# An antibody Fv against a Nocardioides PqqD family protein

The target is a PqqD family protein from Nocardioides, or possibly one domain of it. Its site combines strands bearing hydrophobic side chains with neighbouring helices and acidic loops.

Target sequence: MSWETGVIQRQPGVVEAPFDEVLVVLNEDLDYLGLDEVGQRIWEILDEPRTLDAVVGTLLDEYDVERADCERDVTAFLDALAEHKLVARA

Starting Fv: VH: EVQLVQSGAEVKKPGESLRISCKGSGYIFTDFAIEWVRQMPGKGLEWMGDIIPYNSKTNYSPSFQGHVTISADKSISTAYLQWSSLKASDTAMYYCARGLEGIPGSFAYWGQGTLVTVSS VL: DIVMTQTPLSLPVTPGEPASISCKSSQSLTLAPGGLPYLTWYLQKPGQSPQLLIYWASYRASGVPDRFSGSGSGTDFTLKISRVEAEDVGVYYCQNPRRKSITFGQGTKLEIK

Every structure here was predicted, and every binding outcome was inferred from those predictions rather than measured. Binder residues carry H: or L: for the heavy or light chain, and target residues have no prefix. Numbering is sequential along each chain and follows no antibody scheme. Each variant was made from the template, the best design up to that point.

## The CDR-L2 edge and the CDR-L1 backbone

L:Y59M left predicted binding about the same. Methionine lay against target Val22 just as tyrosine had, suggesting that this contact did not need a ring or a hydroxyl. The starting design remained the template.

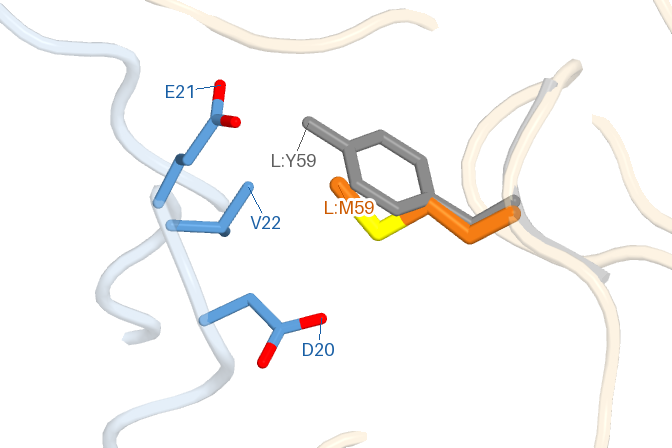
L:Y59M near Asp20, Glu21 and Val22, with the old side chain in gray, the new one in orange and target residues in blue. Throughout, dashed lines are the polar contacts of just the one model drawn; a bond that most other predictions lack is treated as absent in the text.

L:G34N made the Fv far less likely to bind, by the model. L:Gly34 had formed a backbone-to-backbone hydrogen bond with target Asp36, whereas the variant could not be placed reliably on the target. Glycine fits tight spaces and unusual backbone angles, and the loop may have depended on either property.

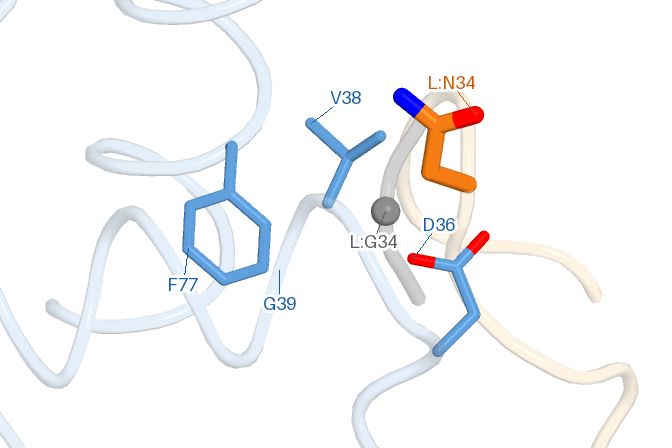
L:G34N with target Asp36, Val38, Gly39 and Phe77.

L:G34L/L:Y38F was predicted to impair binding severely. Besides replacing the same glycine, it removed the hydroxyl of L:Tyr38, a residue that had hydrogen-bonded to His84 and the backbone of Tyr32. No dependable complex emerged, so this variant could not show how much each substitution mattered.

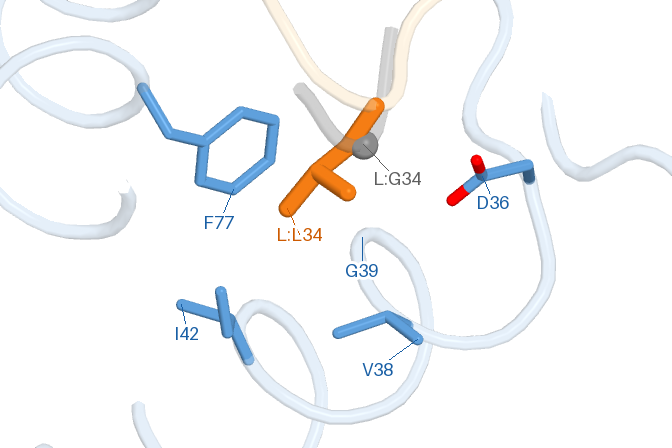
L:G34L with target Asp36, Val38, Ile42 and Phe77.

With L:L36Y, binding became much less likely in the model. L:Leu36 had nestled among target Val22, Gly34, Leu35 and Asp36, its backbone hydrogen-bonded to that of Gly34. The variant's placement was too uncertain to interpret, but tyrosine may have been too bulky for so close a fit.

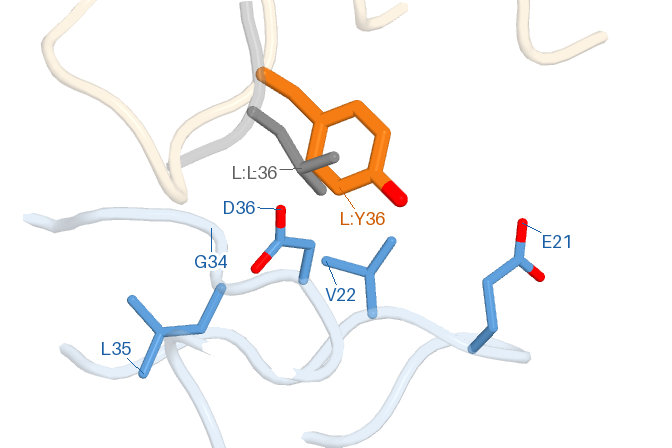
L:L36Y with target Val22, Gly34, Leu35 and Asp36.

## The light-chain aromatics and CDR-L3

L:W56F/L:K100L was predicted to improve binding greatly and became the template. L:Phe56 kept the tryptophan's contacts with target Val24, Tyr32 and Gly34 and also reached Val22. L:Leu100 gave up the lysine's salt bridge to Asp31 without finding a lasting partner, and L:Arg99 no longer rested on Tyr32. The smaller ring may have suited the hydrophobic strand surface better, although the substitutions were not tested separately.

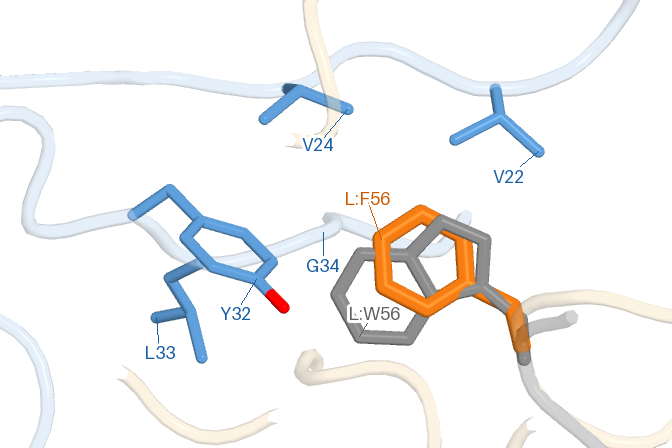
L:W56F with target Val22, Val24, Tyr32 and Gly34.

The model judged L:G34S/L:R99K far less likely to bind than this new template. L:Arg99 had hydrogen-bonded to the Asp29 backbone and lain against Leu30 and Asp31, while L:Gly34 had bonded to Asp36. The variant gave no trustworthy pose for comparison. Given the earlier asparagine result, losing the glycine could have been enough, which left the effect of lysine unknown.

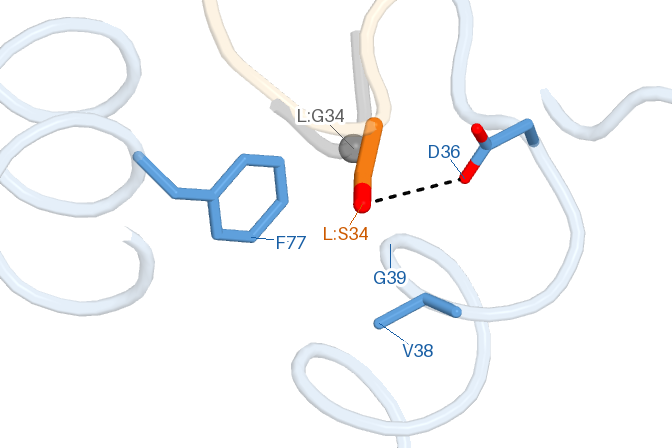
L:G34S with target Asp36, Val38, Gly39 and Phe77.

L:Y38F/L:L100K was more likely to bind, by the model, and was carried forward. L:Phe38 stayed against Tyr32, Leu33 and His84 without the tyrosine's hydrogen bonds. The restored L:Lys100 regained its salt bridge to Asp31, though it also sat near the like charge of Lys85.

Either substitution could have supplied the gain. The template now differed from the start only by L:Y38F/L:W56F, so neither the hydroxyl of L:Tyr38 nor a leucine at L:100 was needed for its predicted advantage.

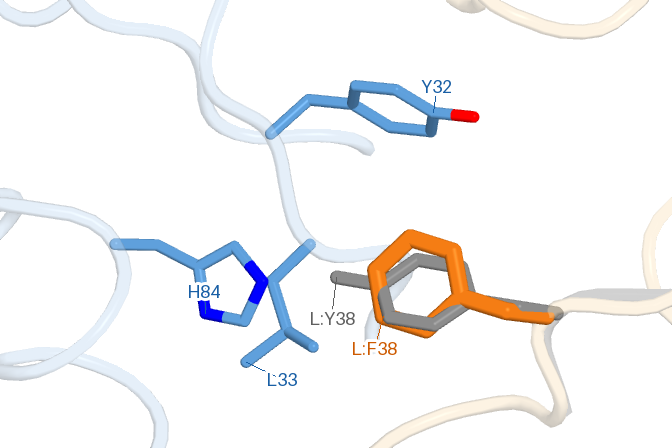
L:Y38F with target Tyr32, Leu33 and His84.

## The tip of CDR-L1

L:A32P/L:G34R sharply impaired predicted binding. L:Pro32 touched Phe77 and Ala80, where alanine had touched Ala76 and Phe77. L:Arg34 kept the backbone bond to Asp36, added a salt bridge to it and reached Val38 and Phe77. Nearby, L:Pro33 gained Ala76 while L:Phe38 lost His84. The added contacts did not explain the outcome, though the changing partners hinted that the loop sat less favorably.

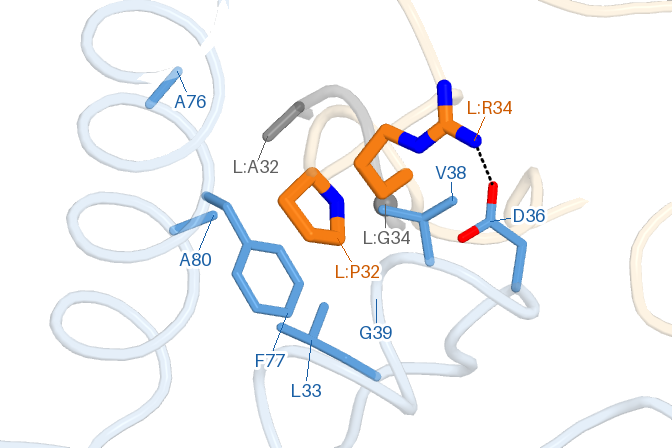
L:A32P/L:G34R with target Asp36, Val38, Ala76, Phe77 and Ala80.

L:G34L on its own also left the Fv far less likely to bind, by the model. The backbone bond to Asp36 survived, and leucine met Val38 and Phe77. However, L:Ala32 lost Ala76 and Phe77, and again L:Pro33 gained Ala76 while L:Phe38 lost His84. Here the cost belonged to one substitution, and a plausible reading is that a side chain at L:34 disturbed how the rest of the loop was seated.

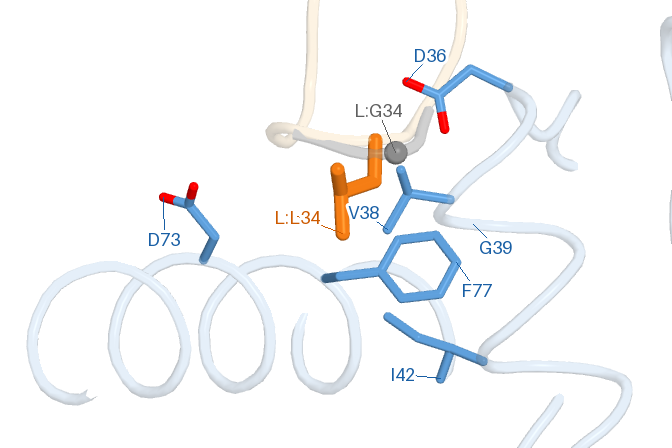
L:G34L with target Asp36, Val38, Asp73 and Phe77.

## The strand surface and its surroundings

For H:K57S/L:F56L, the prediction was a large loss of binding. H:Ser57 had no stable contact to replace the lysine's salt bridge with Asp29. L:Leu56 only grazed Val22, where phenylalanine had covered target Val22, Val24, Tyr32 and Gly34. A charge pair and a broad hydrophobic contact went together, and either or both could have been responsible.

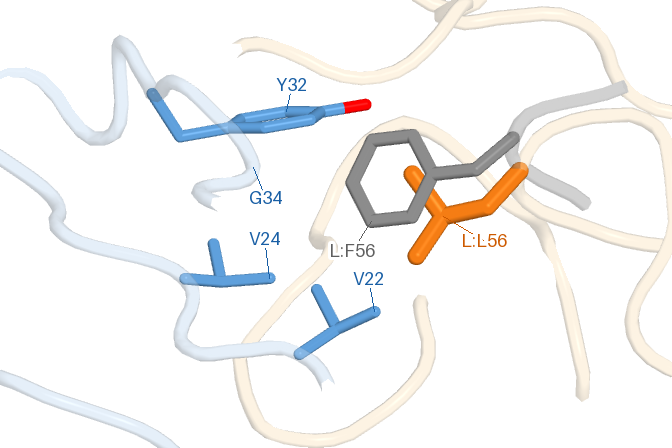
L:F56L with target Val22, Val24, Tyr32 and Gly34.

L:L31Y/L:P33L was less likely to bind, according to the model. L:Leu31 had only brushed Ala80, Glu83 and His84, whereas tyrosine lay against target Leu33 and Ala80 and hydrogen-bonded to His84. L:Leu33 kept the proline's contact with Asp73 and added Val38. Meanwhile L:Ala32 lost Ala76 and Phe77, so the added bulk or the loss of proline's rigidity may have unsettled the loop tip.

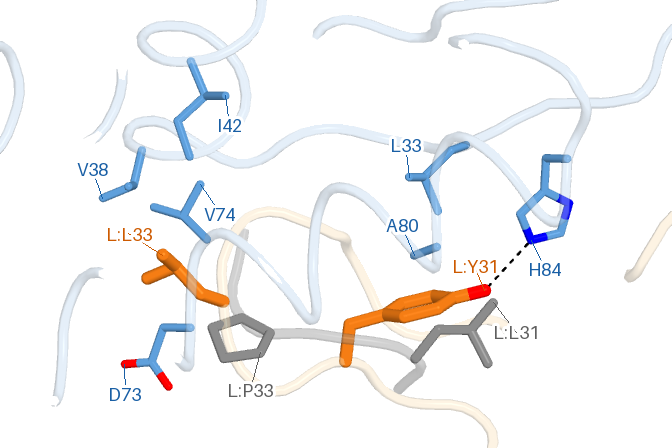
L:L31Y/L:P33L with target Leu33, Val38, Asp73, Ala80 and His84.

H:G102N/L:F56Y was predicted to impair binding as well. H:Gly102 had skimmed the strand surface, while asparagine pressed against Ala17 and Phe19 and hydrogen-bonded to the Pro18 backbone. L:Tyr56 kept the ring's contacts and added a hydrogen bond to the backbone of target Gly34. Elsewhere, contacts with Phe19 and Ala80 appeared, but H:Ile103 lost Val24. These changes did not readily account for the result, although burying polar groups may have cost more than their new bonds returned.

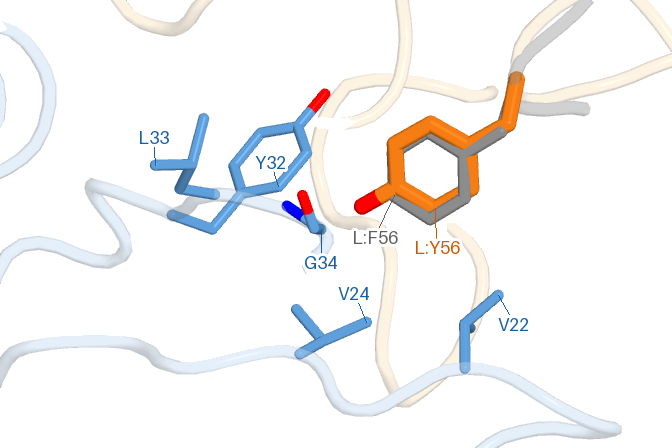
L:F56Y with target Val22, Val24, Tyr32 and Gly34.

H:P104D/L:F56S made modelled binding far less likely. H:Pro104 had fitted against Leu26, Leu30 and Tyr32, of which aspartate kept only Leu30, and L:Ser56 made no persistent contact at all. Both substitutions put polar side chains against a largely hydrophobic surface. That probably explained the loss, though their separate shares were unknown.

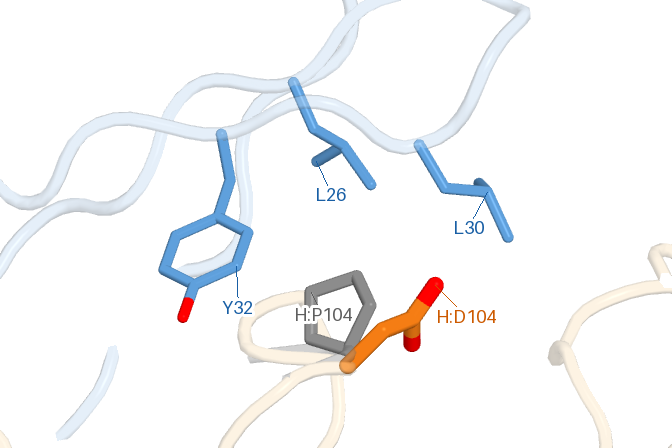
H:P104D with target Leu26, Leu30 and Tyr32.

## Between strand and helix, and the acidic rim

L:G35V was predicted to improve binding, and it became the template. L:Gly35 had made only glancing contact with target Gly34 and Phe77, while valine settled against Leu33 and Phe77. The gain came even though L:Ala32 lost Phe77 and L:Phe38 lost His84. A compact hydrophobic side chain probably filled space between strand and helix, and it may have helped that L:Lys100 was no longer close to Lys85.

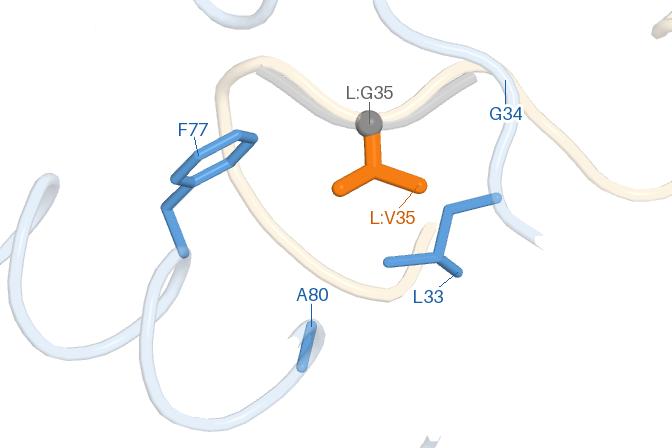
L:G35V with target Leu33, Gly34, Phe77 and Ala80.

L:K100R was about as likely to bind as the template, by the model, and was not kept. Arginine formed a salt bridge to Asp31 as lysine had, suggesting that either positive side chain could serve.

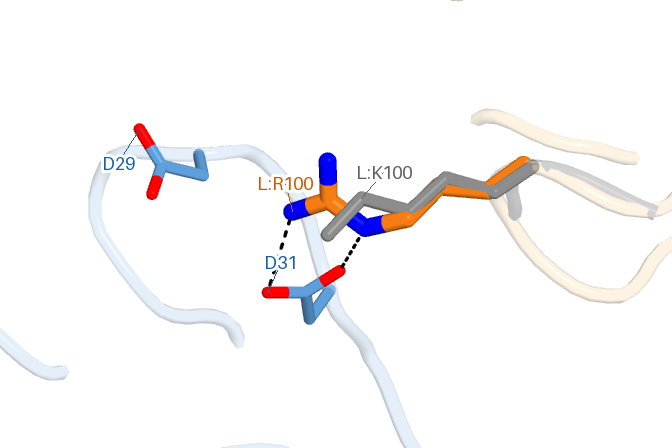
L:K100R with target Asp29 and Asp31.

## The whole interface

The best design carried L:G35V/L:Y38F/L:W56F and an unchanged heavy chain. Its interface was confidently predicted, and the model found it far more likely to bind than the starting Fv.

Final Fv: VH: EVQLVQSGAEVKKPGESLRISCKGSGYIFTDFAIEWVRQMPGKGLEWMGDIIPYNSKTNYSPSFQGHVTISADKSISTAYLQWSSLKASDTAMYYCARGLEGIPGSFAYWGQGTLVTVSS VL: DIVMTQTPLSLPVTPGEPASISCKSSQSLTLAPGVLPFLTWYLQKPGQSPQLLIYFASYRASGVPDRFSGSGSGTDFTLKISRVEAEDVGVYYCQNPRRKSITFGQGTKLEIK

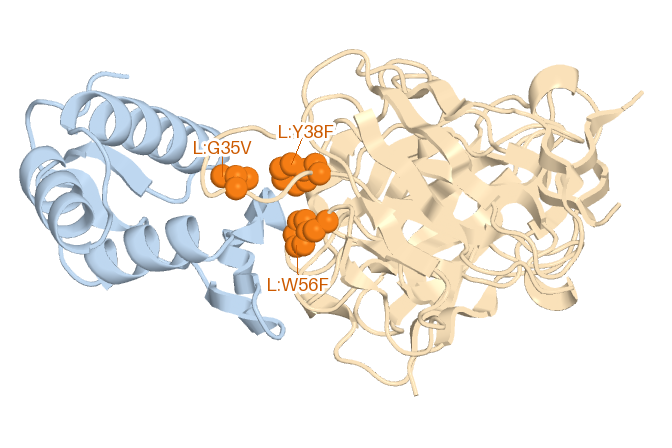
The final complex, with the target in pale blue, the binder in pale orange and the side chains that differ from the start as orange spheres.

The predictions favored hydrophobic cover over the target's strands: L:Phe56 on Val22, Val24 and Tyr32, L:Phe38 on Tyr32 and Leu33, H:Ile103 by Phe19, and H:Pro104 by Leu26 and Leu30. Variants with leucine, tyrosine or serine at L:56 all fared worse, though each also carried a heavy-chain substitution.

In CDR-L1, they favored glycine at L:34 and leucine at L:36, both bonded to the target's backbone, with valine between them reaching Leu33 and Phe77. That valine was the only gain traced to a single substitution. Around the rim, the preferred designs paired positive side chains with acids: H:Lys57 with Asp29, L:Arg98 with Glu83, and lysine or arginine at L:100 with Asp31.

The predictions argued against replacing L:Gly34, placing a bulky ring at L:36 and, less certainly, adding bulk at L:31 and L:33 or polar groups over the hydrophobic strands. Several disfavored variants gained hydrogen bonds or a salt bridge, so new contacts alone were a poor guide to predicted binding.